Q: The target is PqqD, the pyrroloquinoline quinone biosynthesis peptide chaperone from an unclassified Caballeronia: MNIPMARARPRLRAPFRIEWDAYRRTVAIVHPLGRAELNRSAGEILSLCDGTRALDDIIDALEARFHATGLAADVSRFIDEARSRGWLD

The starting design is a 93-residue minibinder: MSEEELSRRIKEELRRLLEYIPELKRRVAEAERRAGPEKRPLIEEVKRRLDEAERYSRAARRSPELRRQFAATGLTIPGVIREFEELVERIEE

Modelled complex:
Amino acid sequence: MNIPMARARPRLRAPFRIEWDAYRRTVAIVHPLGRAELNRSAGEILSLCDGTRALDDIIDALEARFHATGLAADVSRFIDEARSRGWLD
Amino acid sequence: MSEEELSRRIKEELRRLLEYIPELKRRVAEAERRAGPEKRPLIEEVKRRLDEAERYSRAARRSPELRRQFAATGLTIPGVIREFEELVERIEE
Repeated sequence: MNIPMARARPRLRAPFRIEWDAYRRTVAIVHPLGRAELNRSAGEILSLCDGTRALDDIIDALEARFHATGLAADVSRFIDEARSRGWLD
Repeated sequence: MSEEELSRRIKEELRRLLEYIPELKRRVAEAERRAGPEKRPLIEEVKRRLDEAERYSRAARRSPELRRQFAATGLTIPGVIREFEELVERIEE
């Protein structure tokens, strides 16, 4: 029996969405009844959590975009925290 | 508190929020008539959020599943009301 694929490919839980405001240079996770401001890194990670990418693919995409290495631990920790907050499936 | 009791409590709190939203909208409309251009982005944001909150609240009153999902978020309806009050107060300033 396979582990549910939703946990293997992080996906933002409905009805949460990520909202970028270029005008204010801010990003937030938004629920219809509330929102919380995110730092930029959190917004970038969550924007990739659409259910189509395994964790390694998310890490690879971020490292390529920001010309960085060694992000795996930080990204994994953030994903675990976001799941504990009920933001991800 | 049981899952059923929590769901029923959220359903009742959503009713109270839905009853309050028209008053918040009236305050926003009055503030909009008096606001300078610098507040326009905030006013439009608050309007969108009030409309979205209203639509979600109506759906969640009809759906135990949405109420269970809401309960998992860590948000509370009293906290939601306080945040909307603060936003409206900012545009009234």

Where do they meet?

A: Mainly at the target's H31, P32 and L33, where a strand runs into a loop. Binder residues Y56, F70, L75 and V80 gather there, while binder T73 rests on target F16. The structures and binding effects described here are all predictions, not experimental measurements.

Q: What does L17S, in the binder's first helix, do?

A: It is predicted to bind worse. Leucine only grazes target L33, yet with serine the binder cannot be placed reliably. The leucine may support the binder's own fold.

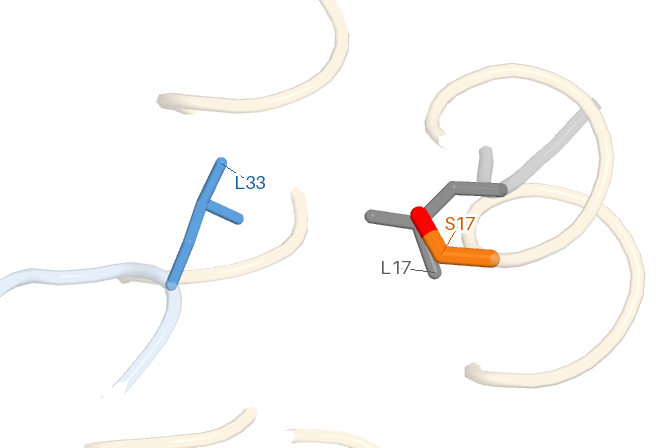
L17S beside target L33, with the old side chain gray, the new one orange and target residues blue. Throughout, dashed lines are the polar contacts of just the one model drawn; the description keeps to bonds found in a majority of the models.

Q: And Q69F, in the third helix?

A: This variant is also predicted to bind worse. Glutamine skims target R13 and A14, and with phenylalanine the arrangement of the complex is uncertain. Such faint contacts leave the cause unclear.

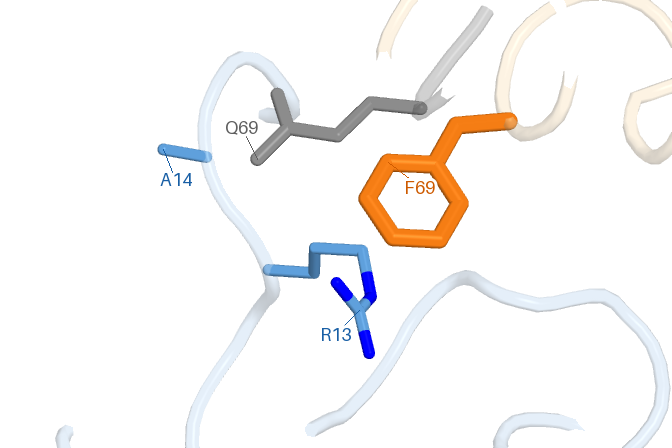
Q69F with target R13 and A14.

Q: What about F70Y, next door?

A: It is predicted to bind better and becomes the working design. The ring still lies against target H31 and L33, and the added hydroxyl hydrogen-bonds to the backbone of L33, probably anchoring the loop. Binder L75 also gains contact with target R35, and binder V80 with target G34.

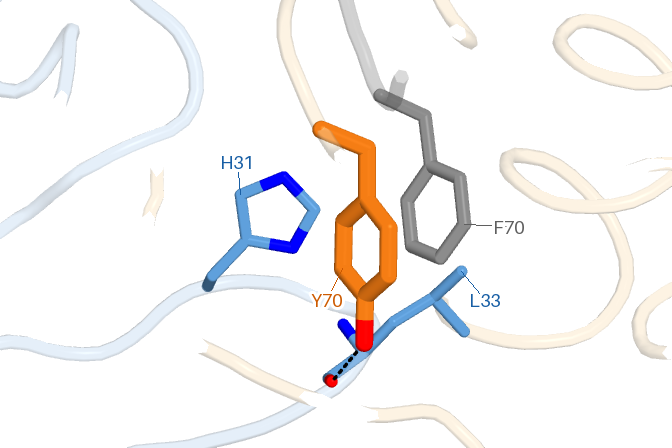
F70Y with target H31 and L33.

Q: What happens with Y70P?

A: The variant is predicted to bind far worse. Both the ring packing and the hydrogen bond disappear, leaving no lasting target contact here. Proline may also distort the third helix.

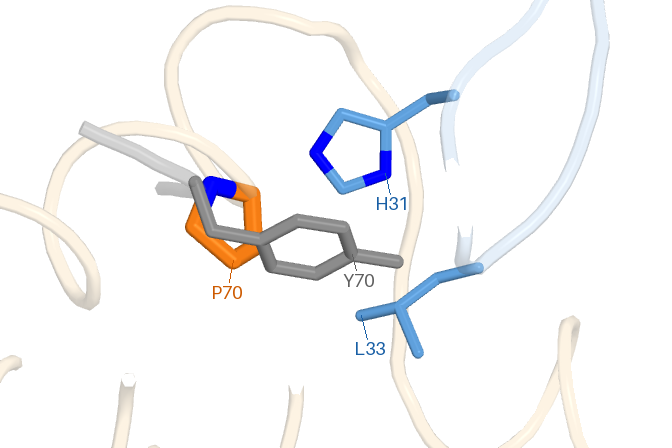
Y70P with target H31 and L33.

Q: How does A53I, in the second helix, fare?

A: It is predicted to bind worse. Like alanine, isoleucine only brushes target P32 and L33, so its bulk adds no real packing. The contacts do not explain the decline.

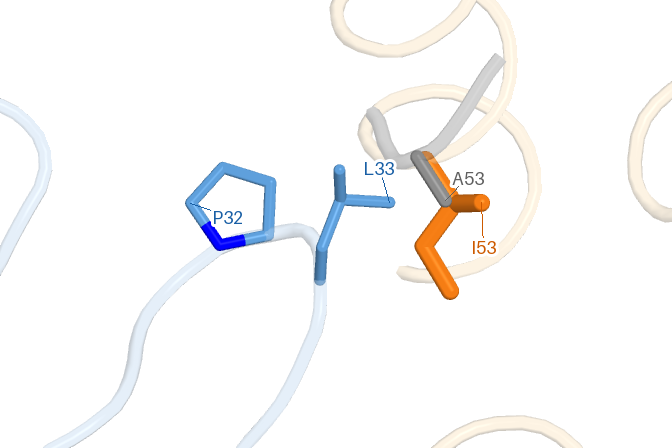
A53I with target P32 and L33.

Q: And A72K, in the third helix?

A: This one is predicted to bind better, so it joins F70Y in the working design. Alanine scarcely reaches target S84 and R85, whereas lysine lies against R85. Both are positively charged, so the benefit may come from lysine's long hydrocarbon stem.

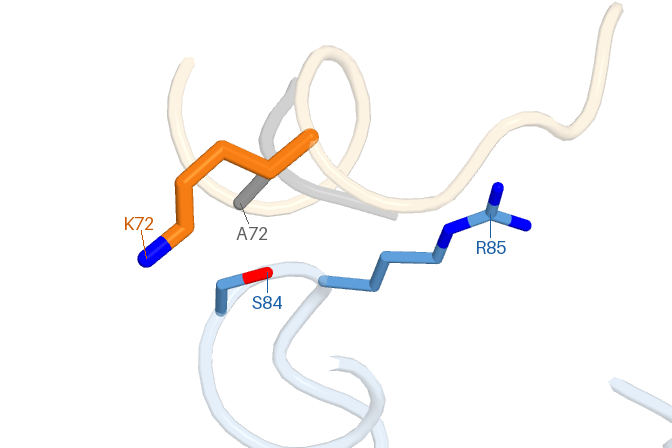
A72K with target S84 and R85.

Q: What if Y70F now restores the original ring?

A: The result is predicted to bind far worse. Phenylalanine keeps the packing on target H31 and L33 but cannot make the backbone hydrogen bond. Binder K72 also leaves target R85, and hydrogen bonds from binder Y56 to target H31 and binder T73 to target W87 vanish. The hydroxyl seems to position the wider interface.

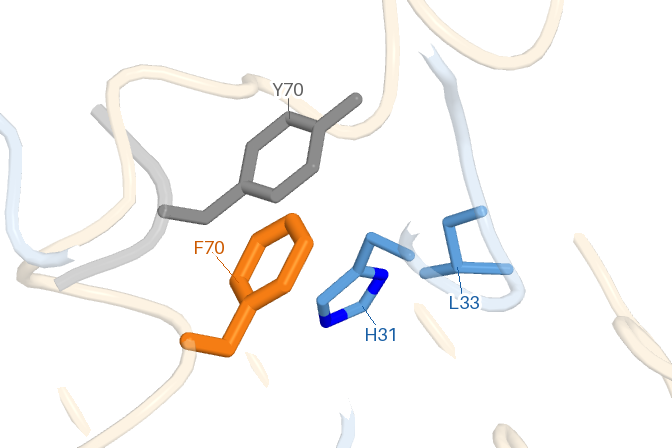
Y70F with target H31 and L33.

Q: What does K72F do?

A: It is predicted to bind worse. Phenylalanine rests on target R85 as lysine does, so that contact alone cannot explain the preference. Lysine's flexibility or tolerance of water may matter.

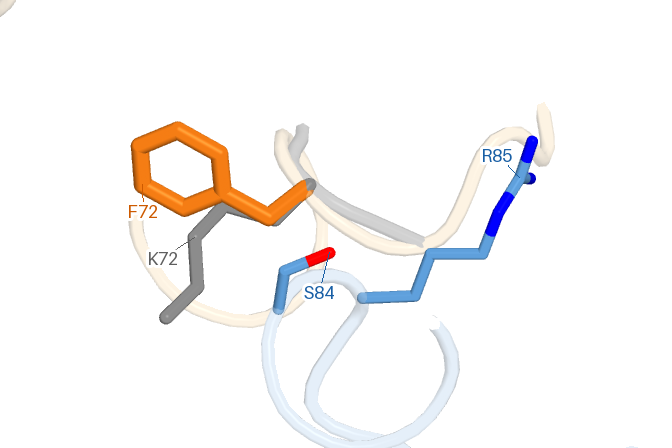
K72F with target S84 and R85.

Q: How about Y56R, in the second helix?

A: With arginine, the design is predicted to bind worse. Contacts with target P15, P32 and L33 survive, but tyrosine's packing and hydrogen bond with target H31 go, as does the salt bridge from binder E52 to target R17. An aromatic ring probably fits the histidine better.

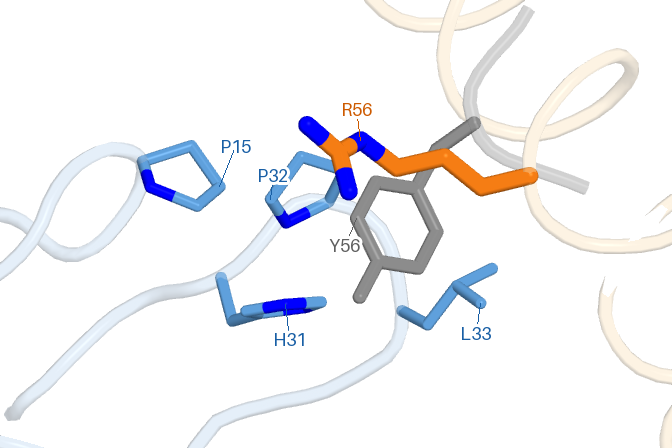
Y56R with target P15, H31, P32 and L33.

Q: And the neighboring edit, S57M?

A: It is predicted to bind worse. Methionine settles against target L33, which serine hardly reaches, but binder V80 loses target G34. The extra bulk may shift the loop's seating.

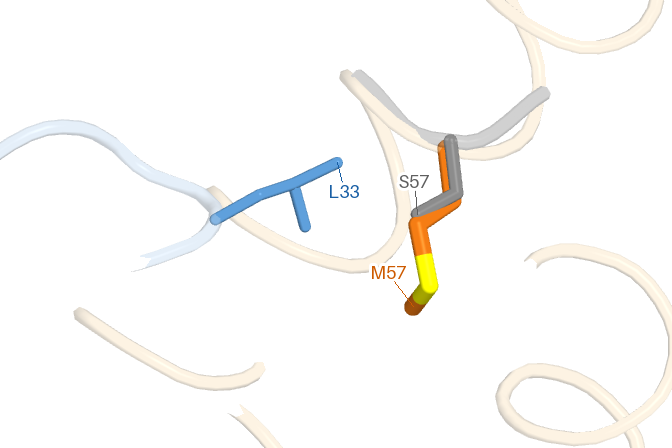
S57M with target L33.

Q: What comes of T73K, in the third helix?

A: This variant is predicted to bind far worse. Lysine keeps contact with target F16 and reaches H31, but the backbone hydrogen bond to target W87 is lost. Binder Y56, K72 and L75 lose interactions too, suggesting that a long, charged side chain fits poorly here.

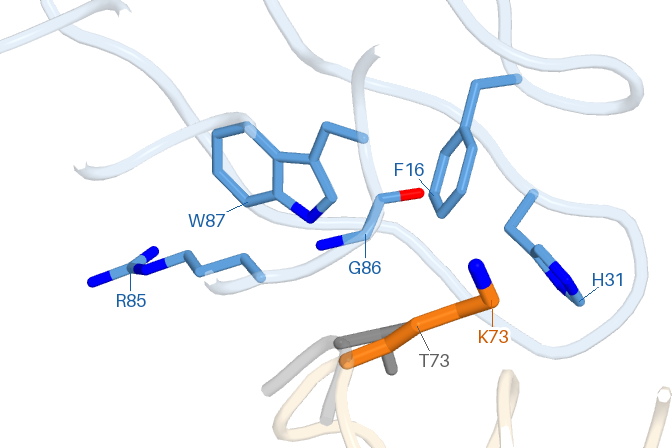
T73K with target F16, H31, R85, G86 and W87.

Q: And Y70R?

A: It is predicted to bind far worse. Arginine still touches target L33 and hydrogen-bonds to its backbone, but gives up the packing on target H31. The salt bridge from binder E52 to target R17 also goes. Apparently this position needs the ring and the hydrogen bond together.

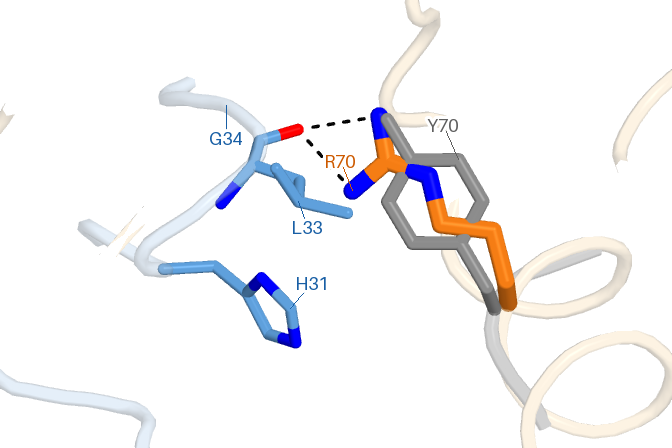
Y70R with target H31, L33 and G34.

Q: What about L14M, in the first helix?

A: It is predicted to bind about the same, and leucine stays. Methionine turns a glancing contact with target L33 into packing, while binder Y56 loses its hydrogen bond to target H31. The two changes may cancel.

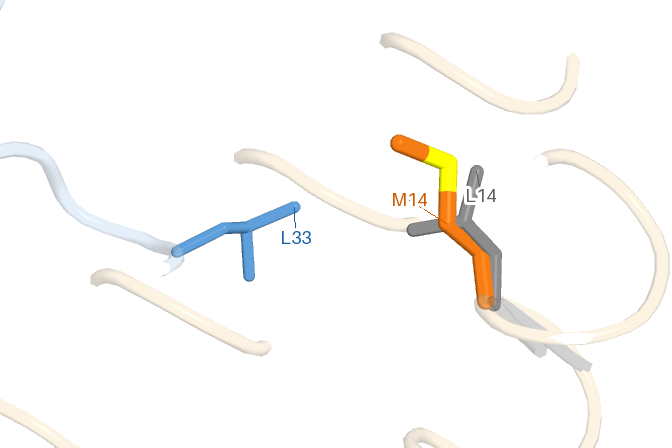
L14M with target L33.

Q: How does L75Y, in the loop after the third helix, fare?

A: The variant is predicted to bind worse. Tyrosine keeps leucine's contacts with target H31, G34, R35 and A36, adding target F16 and a hydrogen bond to the backbone of I29. However, binder K72 leaves target R85, and binder Y56 and T73 lose their hydrogen bonds. Fitting the larger ring seems to cost more than it brings.

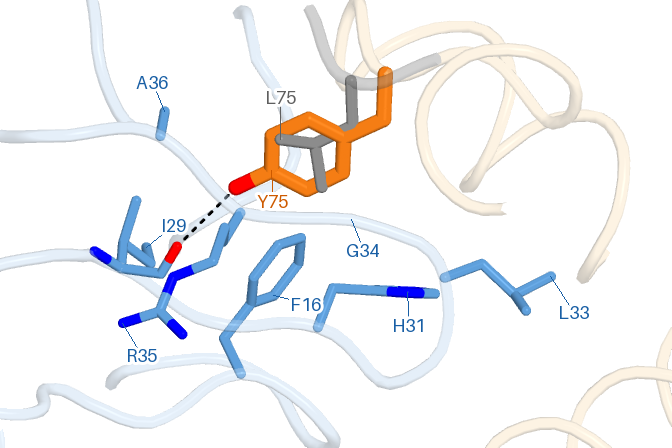
L75Y with target F16, I29, H31, G34, R35 and A36.

Q: And L75I?

A: It is predicted to bind far worse. Isoleucine holds target H31 and G34 but loses R35 and A36. Binder Y70 also loses its hydrogen bond, and binder V80 its contact with target G34. Since the two side chains are equal in size, the position of the branch probably matters.

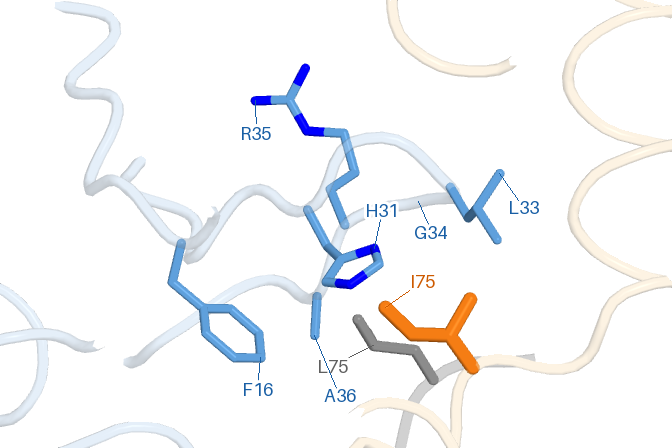
L75I with target H31, G34, R35 and A36.

Q: What does T73S do?

A: It is predicted to bind better and enters the working design. Serine retains the contact with target F16 and the backbone hydrogen bond to target W87, while binder E45 no longer sits near the similarly charged target E19. Less crowding or less repulsion could account for the gain.

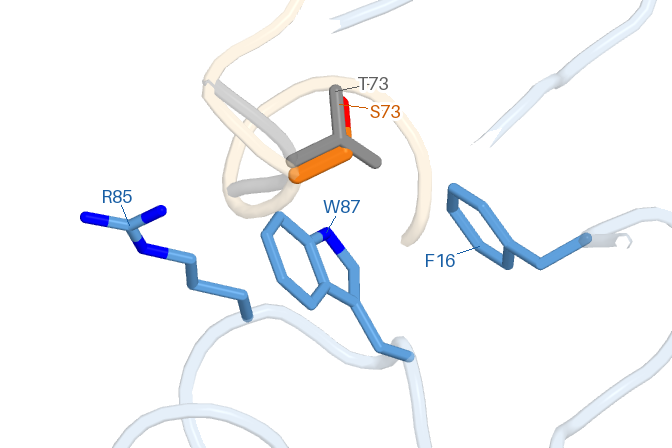
T73S with target F16, R85 and W87.

Q: And L17P, back in the first helix?

A: That variant is predicted to bind worse. Leucine's faint contact with target L33 disappears, and binder E52 comes away from target P32. As with serine here, weaker support for the fold is plausible, and proline also tends to break helices.

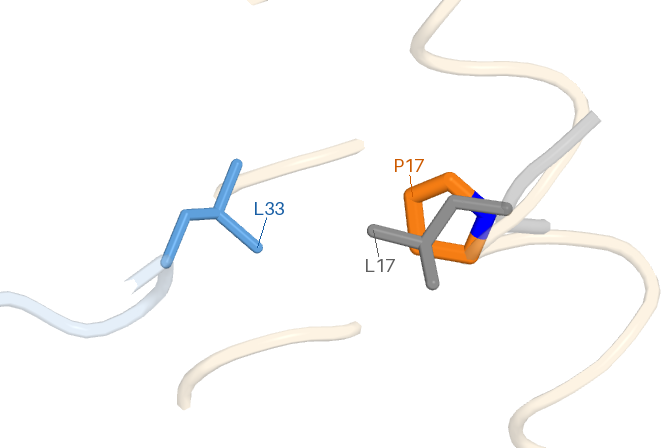
L17P with target L33.

Q: What about R49W, in the second helix?

A: It is predicted to bind about equally well and is not kept. Tryptophan removes a positive charge near target R35, lies against target G34 and R35, and hydrogen-bonds to the backbone of target P32. The contacts do not explain why this brings no gain.

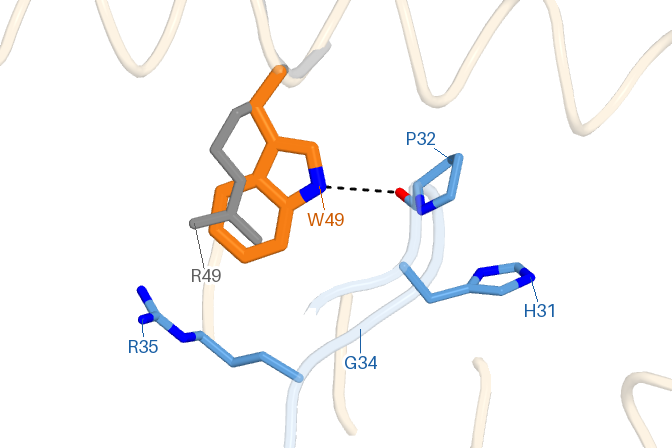
R49W with target H31, P32, G34 and R35.

Q: Which design is best overall?

A: The one carrying F70Y, A72K and T73S, which has a confidently modelled interface and is predicted to bind far better than the start: MSEEELSRRIKEELRRLLEYIPELKRRVAEAERRAGPEKRPLIEEVKRRLDEAERYSRAARRSPELRRQYAKSGLTIPGVIREFEELVERIEE

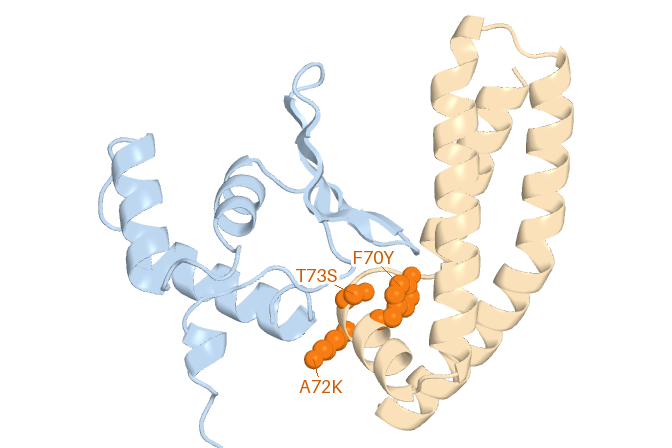
The final complex, with the target pale blue, the binder pale orange and side chains that differ from the start as orange spheres.

Q: So what does this target want from a binder?

A: The predictions favor a close fit around target H31 through R35. At binder position 70 they favor tyrosine, with a ring for target H31 and a hydroxyl for the backbone of target L33. Binder position 56 does better with tyrosine than arginine, and position 75 with leucine than isoleucine or tyrosine. Binder V80 adds packing on target L33 and G34, and binder E83 forms a salt bridge with target R35, though no variant tests either.

Beside that core, the predictions favor a small serine at binder position 73, against target F16 and W87, and lysine at 72, along target R85. They disfavor proline at the helical positions tried, replacing binder L17, long positive side chains at 56, 70 or 73, and extra bulk at 53, 57 or 69. An added contact is no guarantee of better predicted binding, especially when it displaces existing ones.